Researcher: The starting design is an antibody Fv against a metalloprotease from an Acidobacteriota bacterium.

Target: MHIAFQRTGGFAGMRTGCEINTENLSPEEATQVAAWVDAANFFSLPEVSRSGGADQFQYKISIEKDGRKHTVETDERATPASLSPLVKWLMAAARRSASG

Starting design: VH: QVQLQESGPGLVKPSETLSLTCSVSGASLGPAFYIWIRQPAGKGLEWIGRFDLKGFADYNPSLRSRVTMSVDTSKNQFSLKLTSVTAADTAVYYCARQKYDEDTETFDSYWGQGTLVTVSS VL: DIQMTQSPATLSASVGDRVSITCRASQSIGSNLAWYQQKPGKAPKLLIYKASTLQSGVPSRFSGSGSGSEFTLTISSLQPDDFAIYYCQQLLGFTSTFGQGTKVEIK

Structure prediction before any mutation:
Amino acid sequence: MHIAFQRTGGFAGMRTGCEINTENLSPEEATQVAAWVDAANFFSLPEVSRSGGADQFQYKISIEKDGRKHTVETDERATPASLSPLVKWLMAAARRSASG
Amino acid sequence: QVQLQESGPGLVKPSETLSLTCSVSGASLGPAFYIWIRQPAGKGLEWIGRFDLKGFADYNPSLRSRVTMSVDTSKNQFSLKLTSVTAADTAVYYCARQKYDEDTETFDSYWGQGTLVTVSS
Amino acid sequence: DIQMTQSPATLSASVGDRVSITCRASQSIGSNLAWYQQKPGKAPKLLIYKASTLQSGVPSRFSGSGSGSEFTLTISSLQPDDFAIYYCQQLLGFTSTFGQGTKVEIK
Repeated sequence: MHIAFQRTGGFAGMRTGCEINTENLSPEEATQVAAWVDAANFFSLPEVSRSGGADQFQYKISIEKDGRKHTVETDERATPASLSPLVKWLMAAARRSASG
Repeated sequence: QVQLQESGPGLVKPSETLSLTCSVSGASLGPAFYIWIRQPAGKGLEWIGRFDLKGFADYNPSLRSRVTMSVDTSKNQFSLKLTSVTAADTAVYYCARQKYDEDTETFDSYWGQGTLVTVSS
Repeated sequence: DIQMTQSPATLSASVGDRVSITCRASQSIGSNLAWYQQKPGKAPKLLIYKASTLQSGVPSRFSGSGSGSEFTLTISSLQPDDFAIYYCQQLLGFTSTFGQGTKVEIK
């Protein structure tokens, strides 16, 4: 399973992000990420969900699994609660890449 | 001083692919957004998309299915492809480089001079 | 998608006039707005960014104000060089949108 994650905010759309291949994760992490994707029902989520707030970070998550690809764009307030654990984990991964 | 220059065919046949290249001089391609904008004759500016050096792109939703952007750092160039063109895609095409520096609170905004692309039989 | 609506579409004015152009966003964009000037046959030139910050080299007669969803570009004393088309641009999030433009022309 391949995950591309982007967060944008600040003037002119400054960007933080990462790309994850679950094959490169520990078995424990790969299992947890797969569970979060399933719990969110990710492939059935709307492609765009926005609360309309200007001062929120915007997220873009693309997941490719078994030949299926789906992209969700959301903001902090509009993010489904079931998706929040995955977003938090992806943010931590993105911060590690930015520190790198 | 940073300068941008668009290049490519001025005439493209309907249903074909429009391909443009932006050459950057005066600095290497660095951390910034590399952008395409177009303007039909007598009309406003339309943002096409942006690309960064990490390979991430964002496209105008109305054009997303037909647009691809890319970069060639060895040639100091970035490119636009727009597939399945029609007369509605006739416009002046601009490339741009934009960067906001949070530390100095400065915004760099460099534009090319524009190149006319006509879609006609 | 965030739509930007400029008004007026055309503004007729004389040298020395104070003129104002309004840009309205379909949702709040904070201060994520830029203003551009475009003369015939030329690329747009950045005037103002972050709603109110004057770009280096731009005359001080240009000023920007507003935040949230309504923004104003003001030219305090119009000069012959200022007859042009003006665009606002929202810079919030992943994608961007321009206003439709305001033409400032000689009365």

How does it sit?

Modeller: Every structure and outcome here comes from computer prediction, with nothing measured experimentally. Numbering runs sequentially along each chain.

The antibody surrounds F11, on a target loop, with heavy-chain Y100 and F107 and light-chain N32, Y49, K50 and L91. Heavy-chain D52 and D58 form salt bridges with target R15, while light-chain F94 lies against target residues 6–8 and 58–60. This design is our initial reference.

Researcher: What does heavy-chain F107→K / light-chain G30→V do?

Modeller: It ranks worse. F107, in CDR-H3, covers target F11 and A12, and G30, in CDR-L1, grazes target A54 and D55. The variant cannot be placed reliably. A charge beside a nonpolar patch may be costly, but either replacement could be responsible.

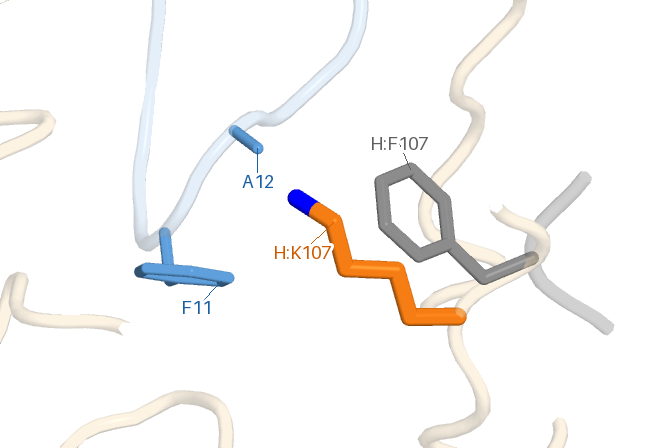
Heavy-chain F107→K beside target F11 and A12, with the old side chain gray, the new one orange and target residues blue. Throughout, dashed lines are the polar contacts of just the one model drawn; the description keeps to bonds found in a majority of the models.

Researcher: And heavy-chain F56→S / light-chain G30→E?

Modeller: This also ranks worse, with no dependable pose. F56, in CDR-H2, rests against target Q6 and R15. Serine probably loses that packing, and glutamate might repel target D55; the trial cannot separate the two.

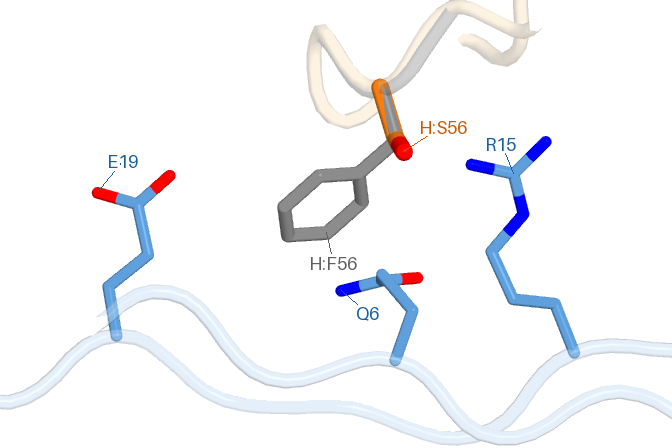
Heavy-chain F56→S, overlaid on the earlier pose, with target Q6, R15 and E19.

Researcher: What about light-chain Y49→V, in the framework?

Modeller: It ranks about the same. Valine touches target F11 as tyrosine does, so a smaller nonpolar group seems sufficient. Ties leave the reference unchanged.

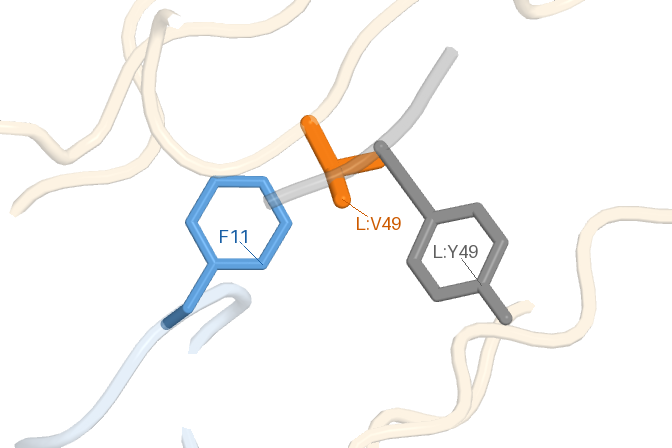
Light-chain Y49→V beside target F11.

Researcher: How does heavy-chain D58→E fare?

Modeller: Worse than the reference. This CDR-H2 aspartate pairs with both R15 and K60 of the target. Glutamate keeps the charge but reaches further, which may fit poorly, though its placement is too uncertain to tell.

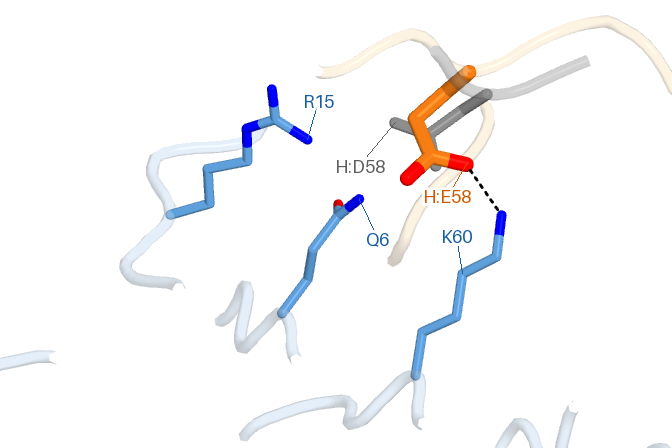
Heavy-chain D58→E with target Q6, R15 and K60.

Researcher: Take heavy-chain Y100→M / light-chain N32→Y.

Modeller: The ranking holds steady. Methionine, in CDR-H3, retains contact with target F11. The CDR-L1 tyrosine keeps that contact too and extends to target G10 and D55, yet the pair brings no net gain.

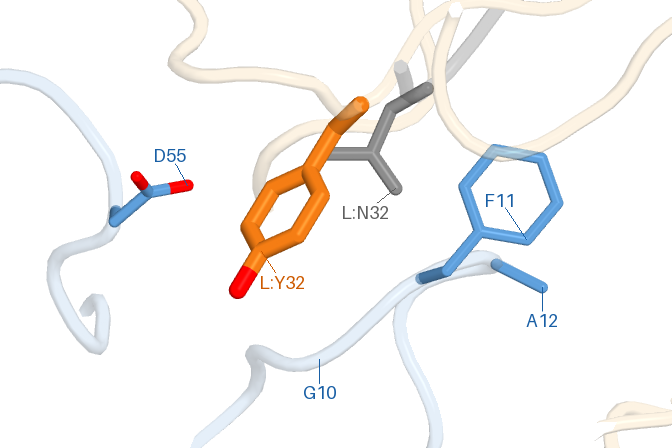
Light-chain N32→Y with target G10, F11, A12 and D55.

Researcher: What happens with heavy-chain F33→K / F107→D?

Modeller: That pair ranks worse. F33, in CDR-H1, lies on target G13, and F107 on target F11 and A12. No reliable arrangement emerges, but trading two rings for charges plausibly suits this uncharged loop poorly.

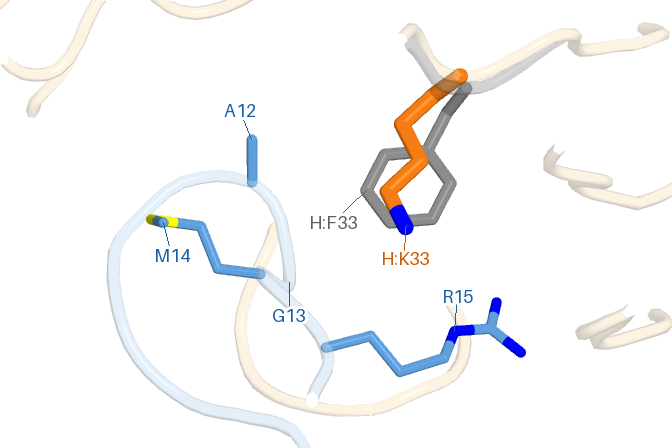
Heavy-chain F33→K, overlaid on the earlier pose, with target A12 through R15.

Researcher: And heavy-chain Y100→W?

Modeller: It comes out level. Tyrosine contacts target F11; the prediction leaves open whether the larger tryptophan does.

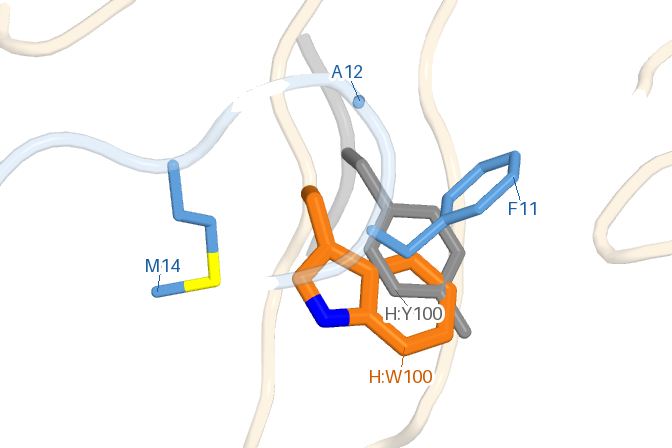
Heavy-chain Y100→W with target F11, A12 and M14.

Researcher: What does light-chain G93→L do in CDR-L3?

Modeller: The rank hardly moves. Glycine skims target T8, G13 and Q58, whereas leucine reaches target R50. Light-chain L91 also gains a backbone hydrogen bond with target A12. Added contacts evidently need not improve a design.

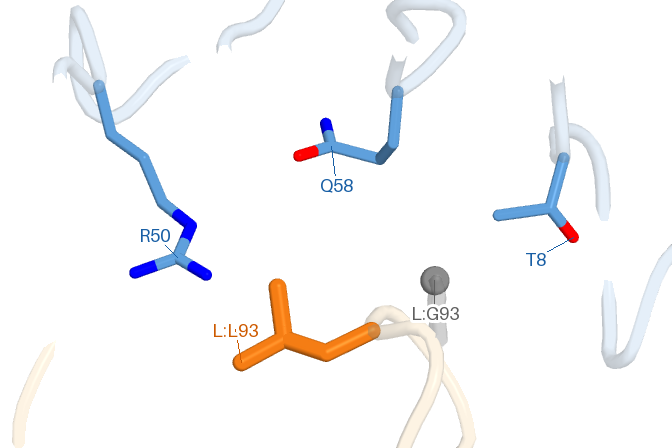
Light-chain G93→L with target T8, R50 and Q58.

Researcher: How about heavy-chain D58→Y / light-chain S31→D?

Modeller: It ranks similarly, with an uncertain pose. S31 only brushes target F11, but tyrosine cannot form D58's salt bridges. The contacts don't explain why this is tolerated when glutamate at 58 is not.

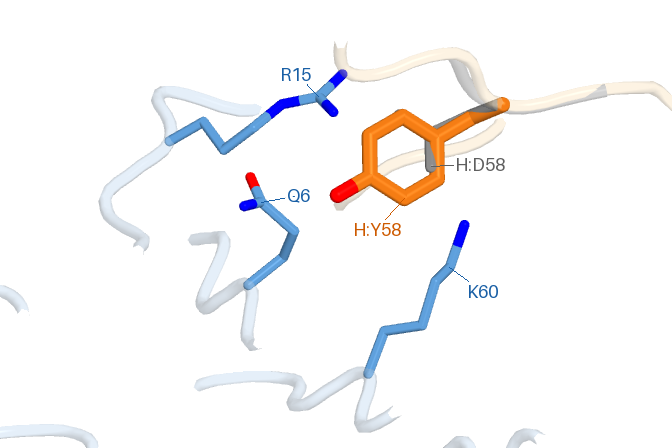
Heavy-chain D58→Y, overlaid on the earlier pose, with target Q6, R15 and K60.

Researcher: And heavy-chain F107→V alone?

Modeller: Another tie. Valine keeps target F11 but not A12, and heavy-chain Y100 and light-chain N32 and K50 lose their packing against F11. Heavy-chain F56 gains target G17 and light-chain L92 gains target Q58, perhaps compensating. A ring at 107 appears optional.

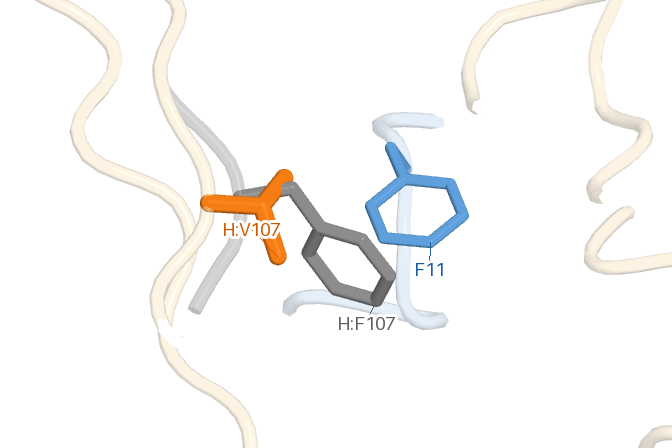
Heavy-chain F107→V beside target F11, with the old binder overlaid on the new pose.

Researcher: What comes of light-chain L92→A?

Modeller: It ranks better and becomes the reference. The CDR-L3 leucine has no consistent target contact; alanine lightly meets target G9, G10, G13 and A54, and the pose shifts. Heavy-chain E102 and D103 gain salt bridges with target R7 and R95 respectively, and light-chain N32 hydrogen-bonds to the target F11 backbone. In exchange, heavy-chain F56, D58 and F107 lose target Q6, K60 and A12 respectively. Removing bulk probably lets the antibody settle differently around the glycine-rich loop.

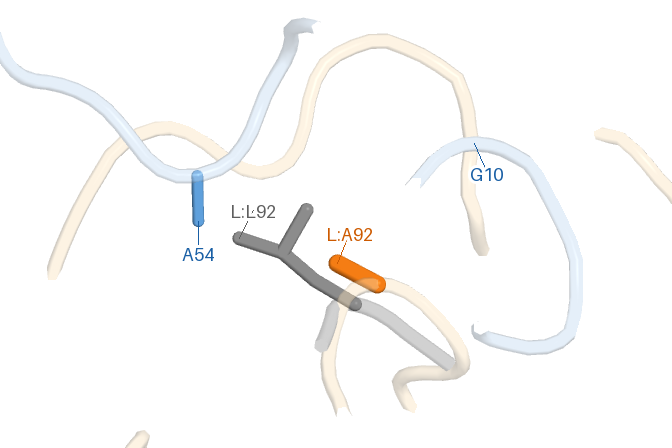
Light-chain L92→A with target G10 and A54, the old binder overlaid on the new pose.

Researcher: From there, what about light-chain G30→P / L33→T?

Modeller: It ranks far worse, without a trustworthy pose. G30 only grazes target D55, and L33 target F11, so direct contacts explain little. Proline restricts the backbone and threonine is smaller and more polar than leucine; either might distort CDR-L1.

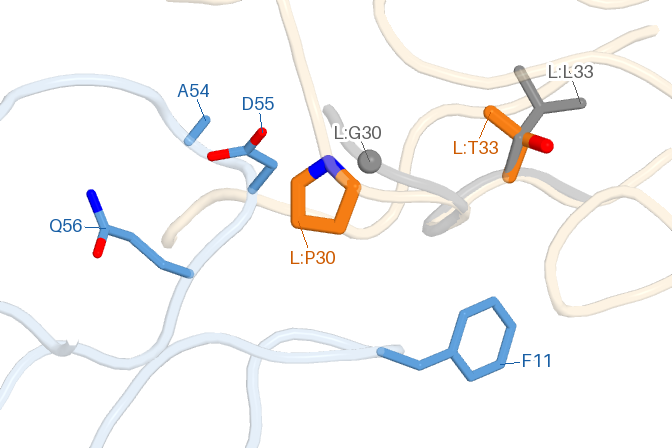
Light-chain G30→P / L33→T, overlaid on the earlier pose, with target F11, A54, D55 and Q56.

Researcher: And light-chain S28→R / L33→Y?

Modeller: This trial ranks better, and both replacements enter the reference. Serine hydrogen-bonds to target D55. Arginine lies against that aspartate, forms a salt bridge with it, and makes backbone-to-backbone hydrogen bonds with target A54 and D55. Y33, like leucine, scarcely reaches target F11, while light-chain N32 gains packing against target G10. Charge pairing is a plausible explanation, but tyrosine may contribute by shaping CDR-L1.

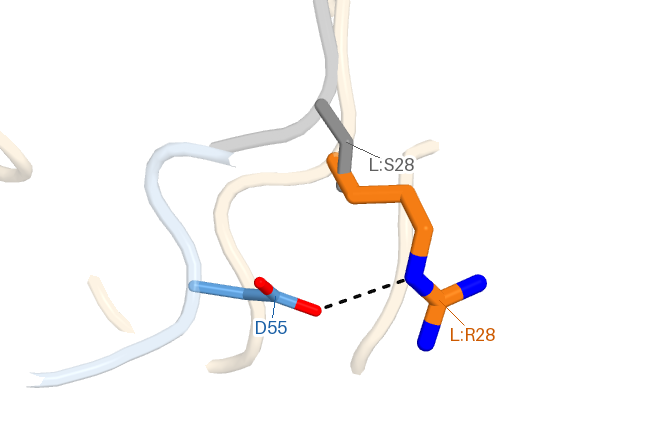
Light-chain S28→R beside target D55.

Researcher: What does light-chain L91→G do?

Modeller: The design ranks far worse and has no reliable placement. This CDR-L3 leucine presses against target F11 while its backbone hydrogen-bonds to target A12. Glycine removes the side chain and may loosen the backbone making that bond.

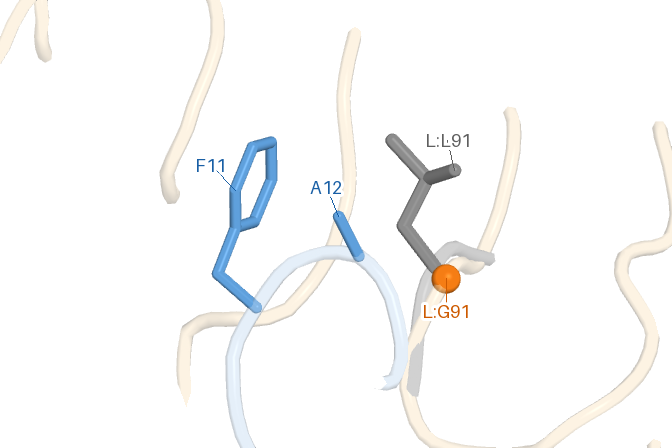
Light-chain L91→G, overlaid on the earlier pose, with target F11 and A12.

Researcher: How does heavy-chain E102→Y / light-chain K50→V compare?

Modeller: It ranks worse. E102, in CDR-H3, bridges target R7 and R95. Tyrosine instead touches target M14 and hydrogen-bonds to the target F11 backbone. Valine retains lysine's contact with F11, and heavy-chain F33 regains target G13. The lost salt bridges may outweigh these gains, though valine's effect isn't isolated.

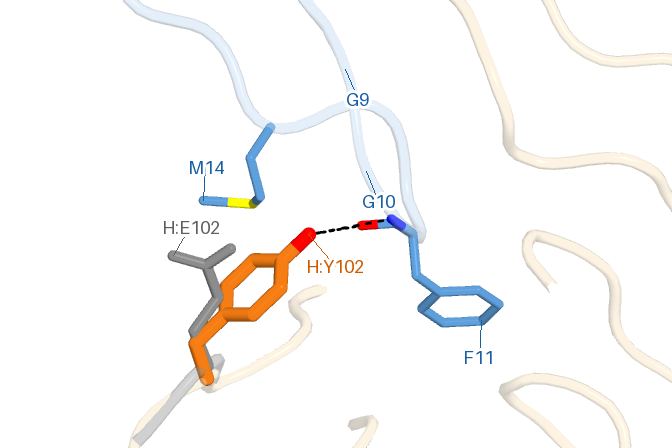
Heavy-chain E102→Y with target G9, G10, F11 and M14, the old binder overlaid on the new pose.

Researcher: And heavy-chain F33→N / light-chain F94→E?

Modeller: Together they rank better, giving a new reference. F33 rests on target M14; asparagine instead hydrogen-bonds to the backbone of target A12 and G13, while heavy-chain R50 loses its bonds there. A small amide plausibly suits that exposed backbone. F94 contacts target T8 and R15, whereas glutamate finds no stable partner. Heavy-chain F107 recovers target A12, and light-chain N32 loses target G10. Neither replacement can take sole credit.

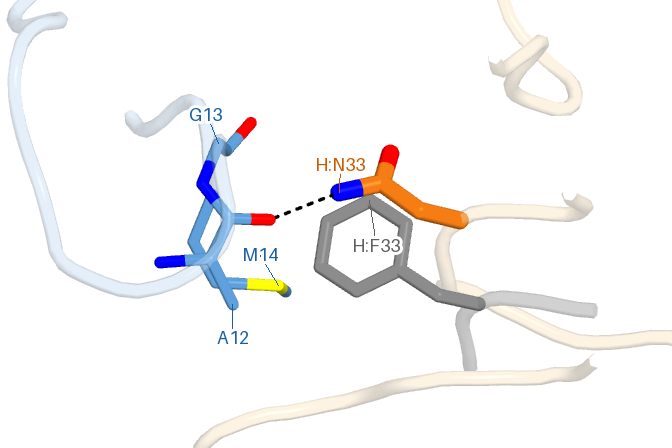
Heavy-chain F33→N with target A12, G13 and M14.

Researcher: What about light-chain K50→L, in CDR-L2?

Modeller: The ranking is essentially unchanged, so lysine stays. Both side chains lie against target F11, suggesting that the carbon chain matters more than the charge. Heavy-chain R50 regains its hydrogen bond to the target G13 backbone.

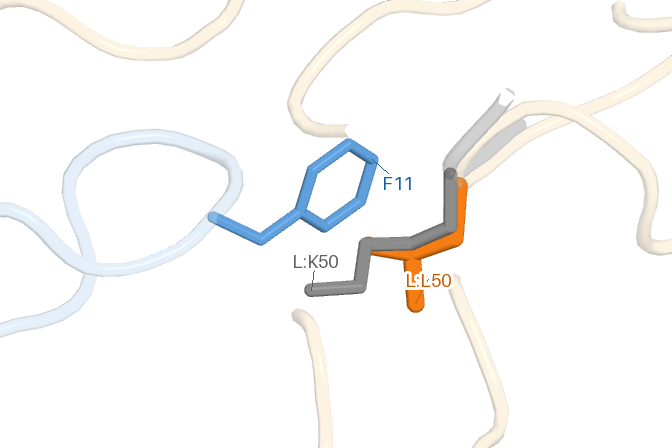
Light-chain K50→L beside target F11.

Researcher: Which design is best overall?

Modeller: The one carrying heavy-chain F33→N and light-chain S28→R / L33→Y / L92→A / F94→E. It ranks far better than the start, with moderate confidence in its predicted interface.

Final design: VH: QVQLQESGPGLVKPSETLSLTCSVSGASLGPANYIWIRQPAGKGLEWIGRFDLKGFADYNPSLRSRVTMSVDTSKNQFSLKLTSVTAADTAVYYCARQKYDEDTETFDSYWGQGTLVTVSS VL: DIQMTQSPATLSASVGDRVSITCRASQRIGSNYAWYQQKPGKAPKLLIYKASTLQSGVPSRFSGSGSGSEFTLTISSLQPDDFAIYYCQQLAGETSTFGQGTKVEIK

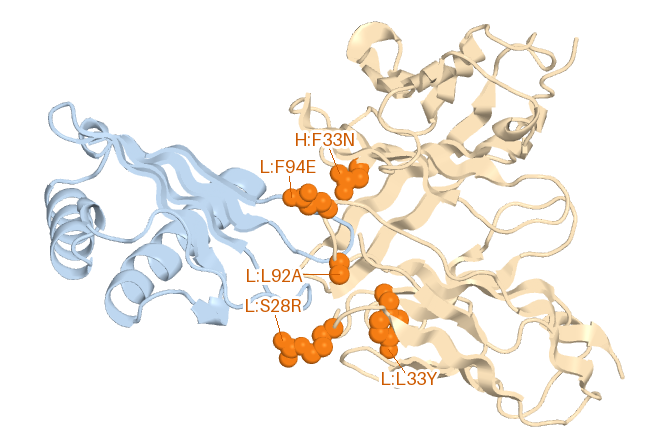
The final complex, with the target pale blue, the binder pale orange and side chains that differ from the start as orange spheres.

Researcher: What does this target want from a binder?

Modeller: The predictions favor mostly nonpolar packing around target F11, from light-chain L91 together with light-chain N32, Y49 and K50 and heavy-chain Y100 and F107. Several of those neighbors accept other hydrophobic side chains. A small residue is favored at light-chain 92, and asparagine at heavy-chain 33 engages the target loop's backbone, though its support comes only alongside light-chain E94.

Around that core, they favor complementary charges: heavy-chain E102 with target R7 and R95, and light-chain R28, introduced with Y33, against target D55. Heavy-chain F56 and D58 meet target R15.

They disfavor glycine at light-chain 91 and glutamate at heavy-chain 58. On the less direct evidence of paired replacements, they also discourage charge at heavy-chain 107, losing heavy-chain F56 or E102, and combining light-chain P30 with T33.